# Mutational analysis of a minibinder against ribonuclease P protein component

The target was the ribonuclease P protein component from Candidatus Saccharibacteria.

Target sequence: MITRAHRFHGHGSLNYVYRHGRTVRGPLMSLRYCPNTRRETYRMAVVVSKKVNKSAVVRNRIRRRVFEAARLLEDSIQAPHDLVFTVFTETVADLPSADITRAVRAQLQQAGVVPSVRQS

Starting binder sequence: QSFDSDAIVEEAYEFASKYLKSGIILVIWNDTPDEDVYYLTLLRYDDDNEEITDELAELDFKATDSEDDIVSRFKERVKELQ

This is the structural model for those sequences.
Amino acid sequence: MITRAHRFHGHGSLNYVYRHGRTVRGPLMSLRYCPNTRRETYRMAVVVSKKVNKSAVVRNRIRRRVFEAARLLEDSIQAPHDLVFTVFTETVADLPSADITRAVRAQLQQAGVVPSVRQS
Amino acid sequence: QSFDSDAIVEEAYEFASKYLKSGIILVIWNDTPDEDVYYLTLLRYDDDNEEITDELAELDFKATDSEDDIVSRFKERVKELQ
């Protein structure tokens, strides 16, 4: 459950992360990220296209599963960042949660958002 | 870059907002800073829940592409969304 404190409020903040951020690509999803030192904590969005799955129920399930994976890692996010995950495949709807968390962790580590040397 | 991002987004947004319902965002970004490939991405934004709920369209373009051609290609992509 992502609280409103961790959601993008309004359109301007989304434009900023897309214009100025960087991208980490992975097999299940990409991560667009940007440090945001003007905030006290991270913000996150999860984007799932209708091309991935036509069912809004399935897309919402995918979003919730990626949100939960990132929430489980939030204590490792030591500095505020803006994060946008874009999911490429409907298989995220049914993958074991550990596989989703592993993918999210790897991308956050590559982006420098969470420590690379830390064991979870 | 040799294109005006704000001009492209403004014209593309005017078209997309007339053709689609409200709750859209347009962004231009590039994936790799060392490459000249950019993306114009159309997103669905749910104001009530403050969430991106869909990626409706995306096209790639080069920094040297004509702004008019970029916007024209985008308009065709939006028409295909039906």

All structures and changes in binding came from computation, not from measurement.

## Binder loops, first helix and sheet

The mutant p.Asp31Lys/p.Asp48Ser was predicted to bind about as tightly as the starting design, which remained the current lead. Binder loop residue Asp31 had hydrogen-bonded to target Thr23 and formed a salt bridge with Arg25, whereas lysine only grazed Arg25. Ser48 lost a backbone hydrogen bond to target Arg4. The contacts did not explain why these losses were tolerated.

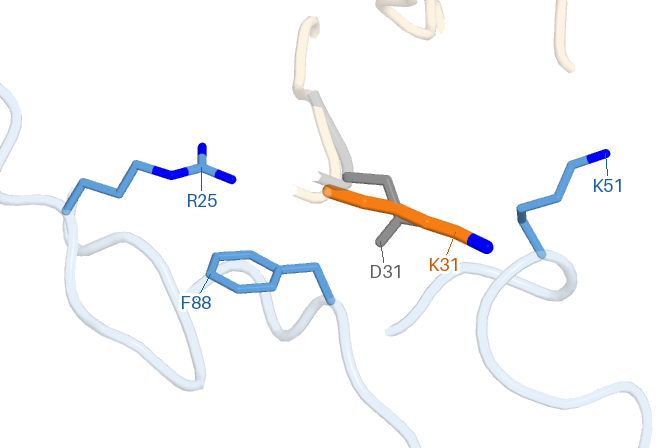
p.Asp31Lys near target Arg25, Lys51 and Phe88, with the old side chain overlaid in gray, the new one in orange and target residues in blue. In every panel, a dashed line is a polar contact in that particular model; the text follows the consensus of the predictions, so the two can differ.

Predicted affinity fell with p.Asp6Tyr/p.Tyr39Phe. Asp6, in the binder's first helix, had formed a salt bridge with target Arg19, and Tyr39, in its second strand, had brushed Arg25. The mutant could not be placed reliably, so the missing charge and hydroxyl were only possible causes.

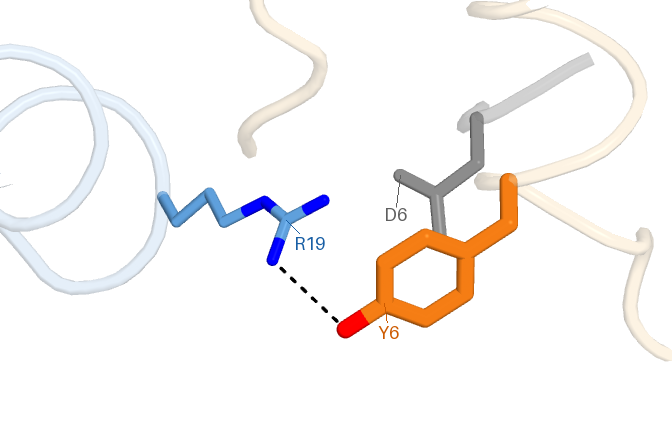
p.Asp6Tyr beside target Arg19.

The mutant p.Trp29Asp/p.Asn30Asp was also predicted to bind more weakly. First-strand Trp29 had packed against target Tyr18 and Arg32, and the backbone of Asn30 had hydrogen-bonded to Arg32. The new binding mode was uncertain, but aspartate probably could not replace the broad surface of an indole.

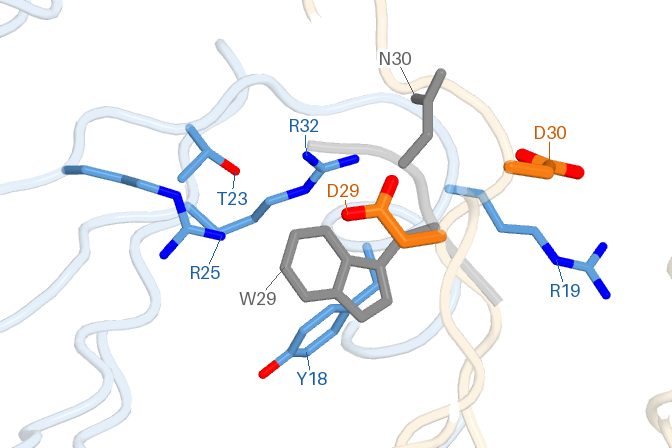
p.Trp29Asp/p.Asn30Asp overlaid on the earlier complex, near target Tyr18 and Arg32.

With p.Tyr45Trp/p.Glu55Asp, predicted affinity was essentially unchanged, and the current lead was kept. Second-strand Tyr45 had packed against target His11 and Leu14 and hydrogen-bonded to the backbone of Phe8 and Gly10. Third-strand Glu55 had contacted target Ser49. Both replacements kept their chemical class, although no dependable model showed whether the contacts survived.

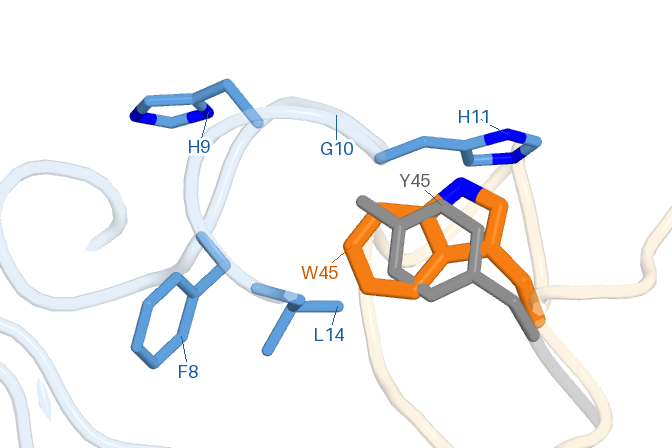
p.Tyr45Trp beside target Phe8, Gly10, His11 and Leu14.

The pair p.Asp31Glu/p.Glu50Asp was predicted to diminish binding. Asp31 had engaged target Thr23 and Arg25, while third-strand Glu50 had formed a salt bridge with Arg4 and a hydrogen bond with His9. Since both charges were preserved, side-chain length may have mattered, but the mutant's position on the target was unresolved.

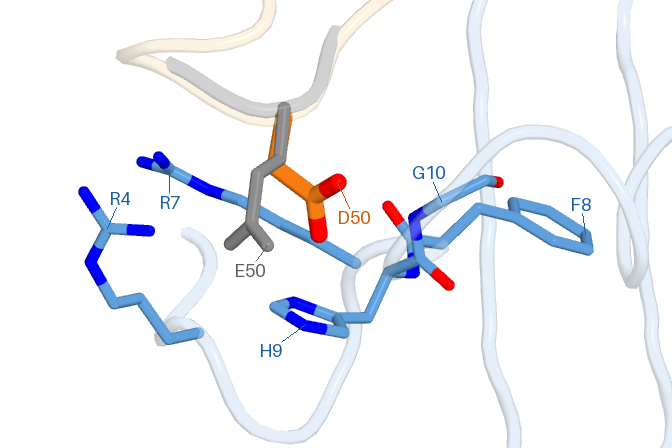
p.Glu50Asp overlaid on the earlier complex, near target Arg4, Arg7 and His9.

Weaker binding was predicted for p.Val27Glu/p.Tyr45Phe. First-strand Val27 had rested against target Asn15 and Tyr18, a site plausibly ill-suited to a charge. Phenylalanine at binder position 45 lacked a side-chain donor for the target backbone, which both tyrosine and tryptophan offer. Without a trustworthy complex, neither explanation could be confirmed.

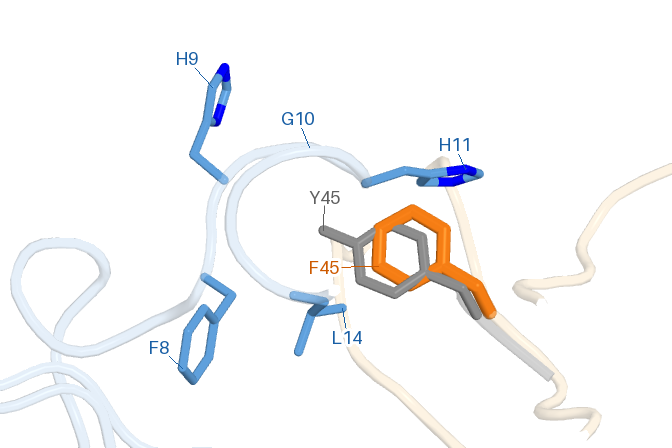
p.Tyr45Phe overlaid on the earlier complex, near target Phe8, Gly10 and His11.

## The edge of the binder's third strand

Predicted affinity rose sharply with p.Asp47Gln/p.Glu55Leu, which became the current lead. Loop residue Asp47 had scarcely reached target His11, and glutamine made no persistent contact. Where Glu55 had contacted only target Ser49, leucine packed against Ser49 and Phe88 and formed backbone-to-backbone hydrogen bonds with Val48 and Lys50. Binder Thr53 also paired with Val48. This strand pairing probably outweighed losses elsewhere, including the bridge from binder Asp6 to target Arg19, although neither mutation was tested alone.

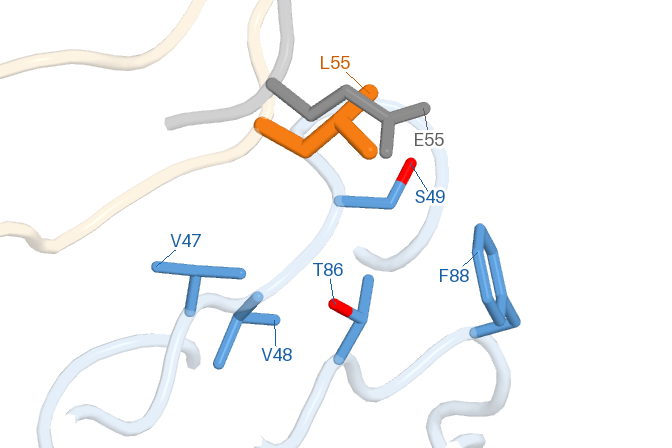
p.Glu55Leu beside target Val48, Ser49 and Phe88.

The mutant p.Thr53Arg/p.Leu55Gln was predicted to bind more weakly than the current lead, although both residues kept their backbone pairing. Arg53 gained a hydrogen bond to target Asn60 but put a positive charge near Arg63, against which threonine had packed. Gln55 still touched target Ser49 but no longer Phe88. Repulsion and reduced nonpolar contact were both plausible costs.

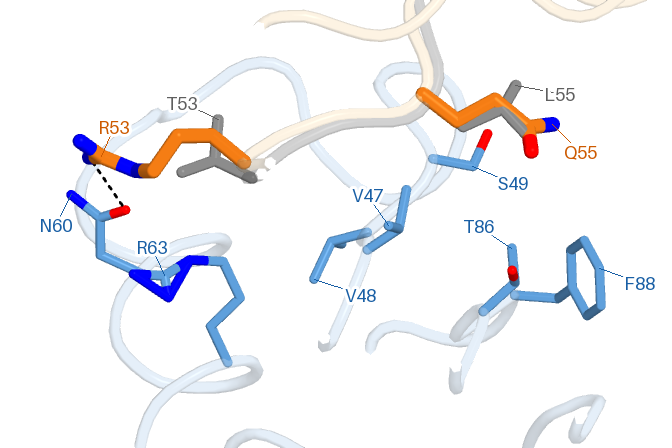
p.Thr53Arg/p.Leu55Gln near target Val48, Ser49, Asn60, Arg63 and Phe88.

A steep fall in predicted affinity followed p.Asp31Ser/p.Thr53Val. Serine removed the charge that had met target Arg25, and valine kept the shape of Thr53, beside target Val48 and Arg63, without its hydroxyl. No reliable complex emerged. The earlier tolerance of Lys31 cast suspicion on position 53, though that result came from a different background.

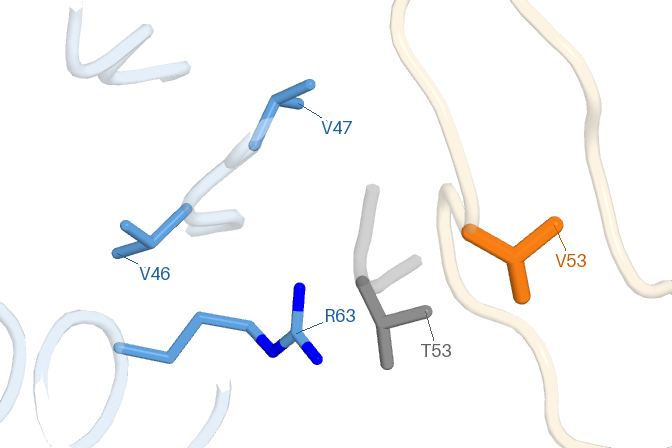
p.Thr53Val near target Val46, Val47 and Arg63.

The pair p.Glu51Leu/p.Asp54Ile was predicted to diminish binding greatly. Binder Glu51 had formed salt bridges with target Arg7 and Arg63, and Asp54 with Arg59. Leucine instead packed against Arg7 and Phe67, and isoleucine against Lys50. Nonpolar contact appeared a poor substitute for charge pairing on this basic surface.

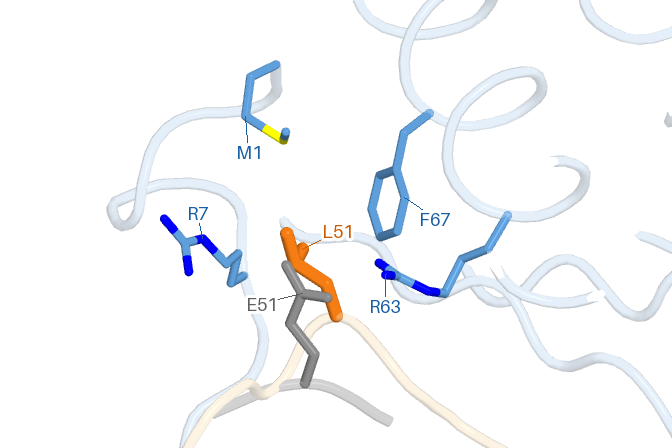
p.Glu51Leu near target Arg7, Arg63 and Phe67.

## The target's Phe8–Leu14 segment and its surroundings

The mutant p.Ile24Phe/p.Ile52Tyr was predicted to bind more tightly and became the current lead. First-strand Ile24 had only skimmed target His11, whereas Phe24 hydrogen-bonded to it through its backbone. Third-strand Ile52 had packed against target Phe8, Leu14 and Val47. Tyrosine kept the first two contacts and added hydrogen bonds to the backbone of Gly10, Gly12, Ser13 and Leu14 and to the Ser13 side chain. A ring tipped with a hydroxyl seemed to suit this partly polar site, though Phe24 may have contributed.

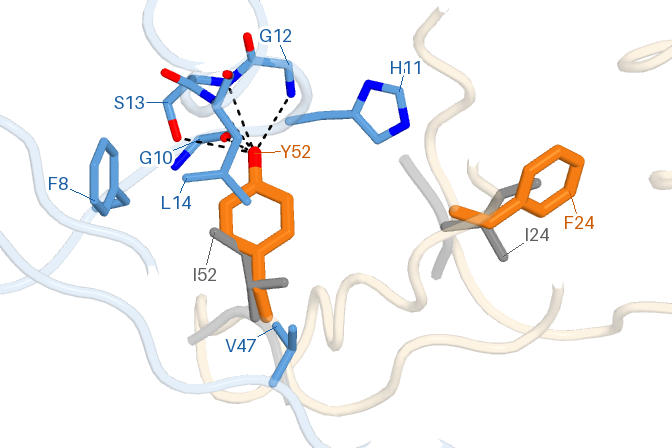
p.Ile24Phe/p.Ile52Tyr near target Phe8, Gly10, His11, Ser13 and Leu14.

Predicted affinity dropped markedly with p.Tyr13Phe/p.Tyr52Glu. Tyr13, in the binder's first helix, had made only marginal contact with target His11, and phenylalanine made no lasting one. Glu52 lost all of the tyrosine's packing and hydrogen bonds and merely grazed target Arg63. Vacating the site beside target Phe8 and Leu14 was the likelier cause.

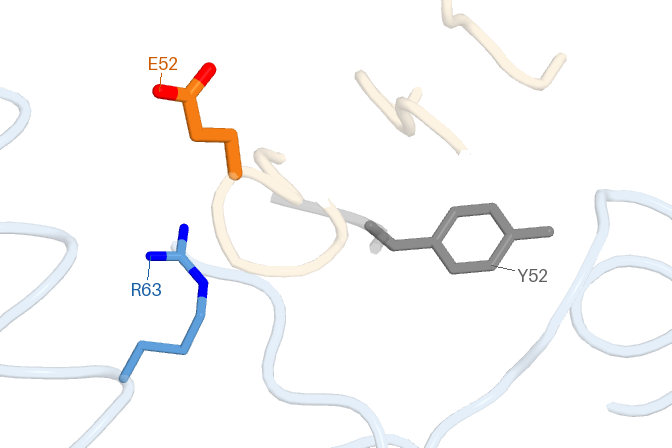
p.Tyr52Glu near target Arg63, with the earlier binder overlaid on the new complex.

The pair p.Glu35Asp/p.Glu58Ser was predicted to boost binding and was carried forward as the current lead. Neither binder position, one in a loop and one in the third strand, touched the target consistently before or after. Binder Asp31 gained backbone hydrogen bonds to target Thr23 and Arg32, while Val27 lost contact with Asn15. Any benefit was presumably indirect.

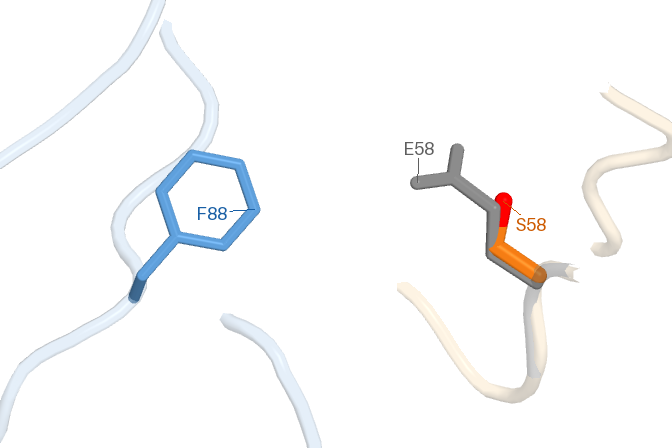
p.Glu58Ser shown with target Phe88.

Much weaker binding was predicted for p.Glu51Asp/p.Asp54Asn. The shorter Asp51 lost the salt bridge to target Arg7 and lay against Phe8 and Leu14 instead. Asn54 still reached target Arg59 and Arg63, but through hydrogen bonds rather than the salt bridges of aspartate. These results suggested that both reach and charge mattered along this strand.

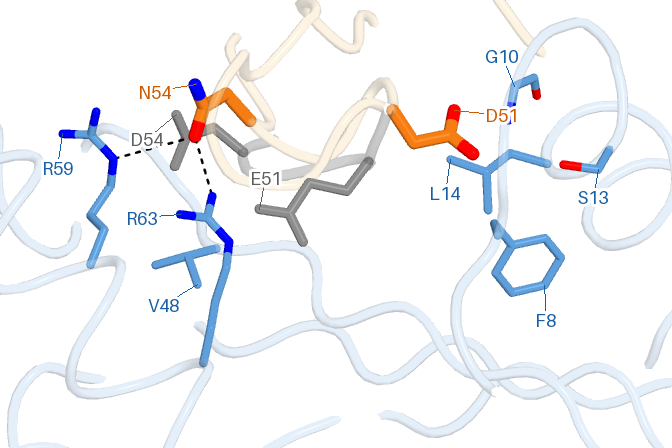
p.Glu51Asp/p.Asp54Asn near target Phe8, Leu14, Arg59 and Arg63.

The mutant p.Glu50Asp/p.Tyr52Gly was likewise predicted to bind far more weakly. Asp50 did not maintain the salt bridge from Glu50 to target Arg4. Glycine gave up the tyrosine's contacts along the target's Phe8–Leu14 segment and retained only a faint contact with Arg63. Its flexibility may also have loosened the binder strand.

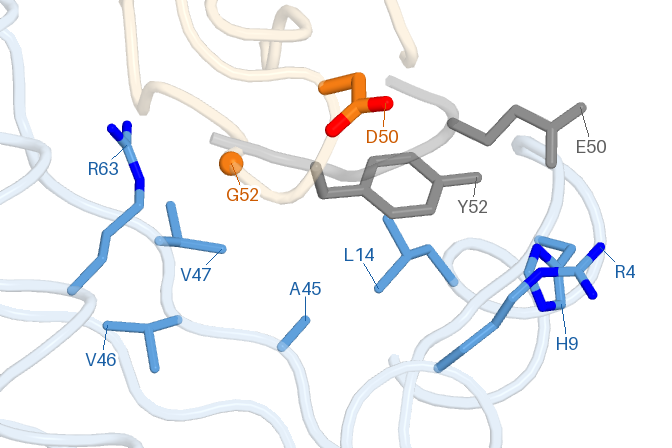
p.Glu50Asp/p.Tyr52Gly near target Arg4, Leu14 and Arg63.

## The basic patch at target Lys50, Arg59 and Arg63

Predicted affinity fell with p.Arg44Met/p.Asp54Glu. Second-strand Arg44 had lain close to the like charges of target Lys50 and Arg59, and methionine removed that apparent repulsion without making a stable contact. Glu54 lost both of aspartate's salt bridges, instead pairing its backbone with target Val48 and Lys50 and packing against Ser49. This suggested a shifted strand register, and binder Tyr52 also lost some hydrogen bonds.

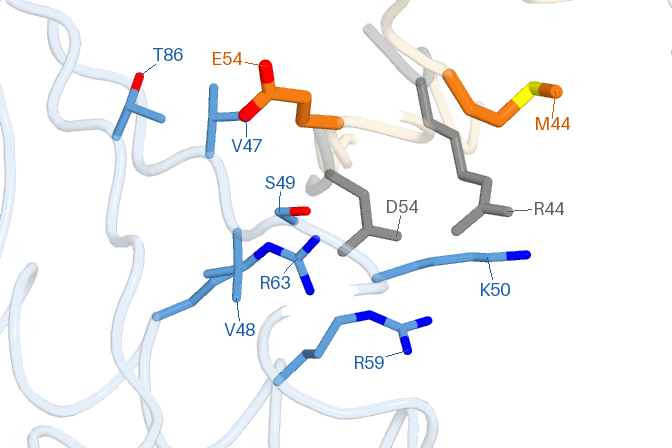
p.Arg44Met/p.Asp54Glu near target Val48, Lys50, Arg59 and Arg63.

The pair p.Thr53Asp/p.Leu55Glu was predicted to diminish binding severely. Asp53 formed salt bridges with target Arg59 and Arg63, and Glu55 hydrogen-bonded to Ser49 and the Lys50 backbone. However, both lost their backbone pairing with target Val48, and the binder shifted on the target. The added charge pairs apparently could not compensate for the disrupted strand.

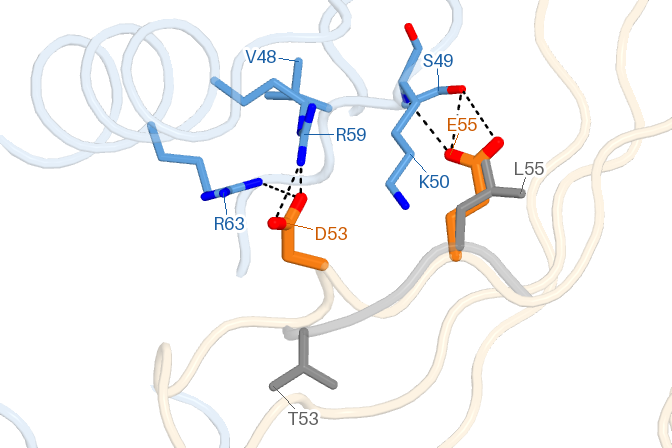
p.Thr53Asp/p.Leu55Glu near target Val48, Ser49, Arg59 and Arg63, with the earlier binder overlaid on the new complex.

For p.Arg44Lys/p.Asp54Gln, predicted affinity fell substantially. Lys44 no longer sat near target Lys50 and Arg59 and made no regular contact. Gln54 only brushed target Val48, Lys50 and Arg59. Loss of the aspartate's bridges to Arg59 and Arg63 was the probable cause, consistent with the other substitutions at position 54.

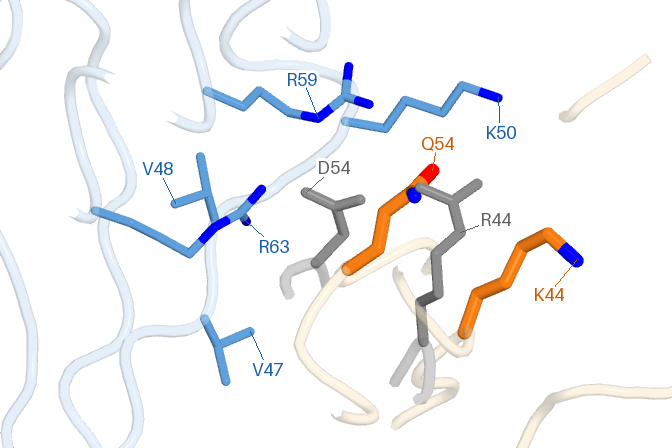
p.Arg44Lys/p.Asp54Gln near target Val48, Lys50, Arg59 and Arg63.

The mutant p.Trp29Ile/p.Thr53Asp was predicted to bind much more weakly. Isoleucine replaced the indole that had covered target Tyr18 and Arg32, and aspartate replaced the threonine that had paired with Val48 and packed against Arg63. The complex could not be modelled with confidence, so the two effects remained inseparable.

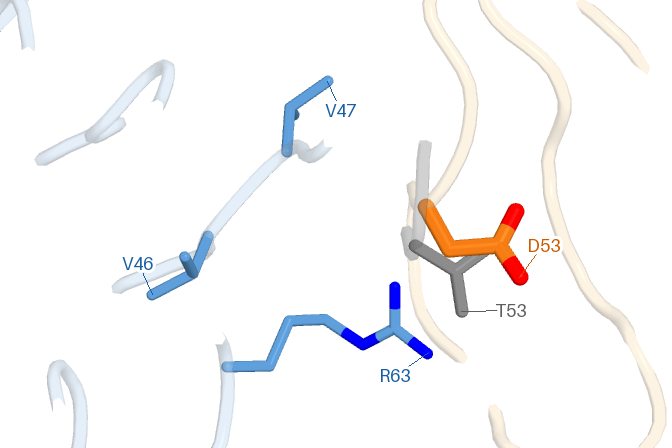
p.Thr53Asp near target Val46, Val47 and Arg63.

## What the target wants from a binder

The best design carried p.Ile24Phe/p.Glu35Asp/p.Asp47Gln/p.Ile52Tyr/p.Glu55Leu/p.Glu58Ser. It was predicted to bind far more tightly than the starting design, through a confidently modelled interface.

Final binder sequence: QSFDSDAIVEEAYEFASKYLKSGFILVIWNDTPDDDVYYLTLLRYDQDNEEYTDLLASLDFKATDSEDDIVSRFKERVKELQ

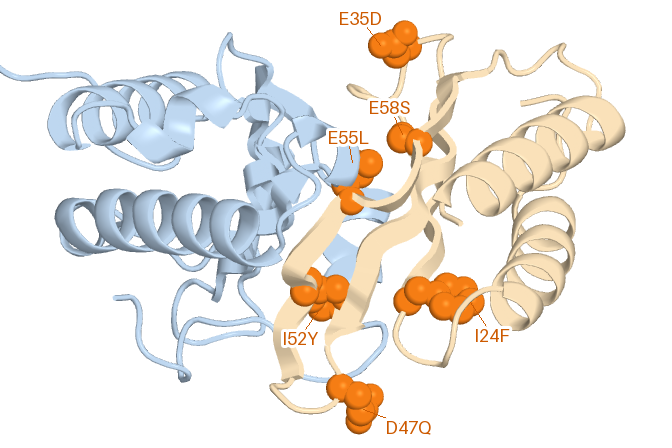
The final complex, with the target in pale blue, the binder in pale orange and side chains that differ from the start as orange spheres.

Because mutations were made in pairs, preferences at single positions remained inferences. The predictions favored a binder strand paired with the backbone of target Val48 and Lys50, with threonine at position 53 against target Arg63 and nonpolar leucine at 55 against Ser49 and Thr86. Tyrosine was preferred at binder position 52, where it both packed against target Phe8 and Leu14 and hydrogen-bonded to the nearby backbone.

The predictions also favored acids of the appropriate length: glutamate at binder positions 50 and 51 for target Arg4 and Arg7, and aspartate at 54 for Arg59 and Arg63. On the flanks, they supported a large aromatic at binder position 29 against target Tyr18 and Arg32, a nonpolar residue at 27, and an aromatic hydrogen-bond donor at 45. Binder Asp31 contacted target Thr23 and Arg25 but appeared less critical.

Changes to avoid, on these predictions, were removing the ring at position 52, neutralizing or resizing the third-strand acids, and placing charges at 53 or 55. Although the target surface was basic, extra negative charge was not favored where it came at the expense of packing or backbone pairing.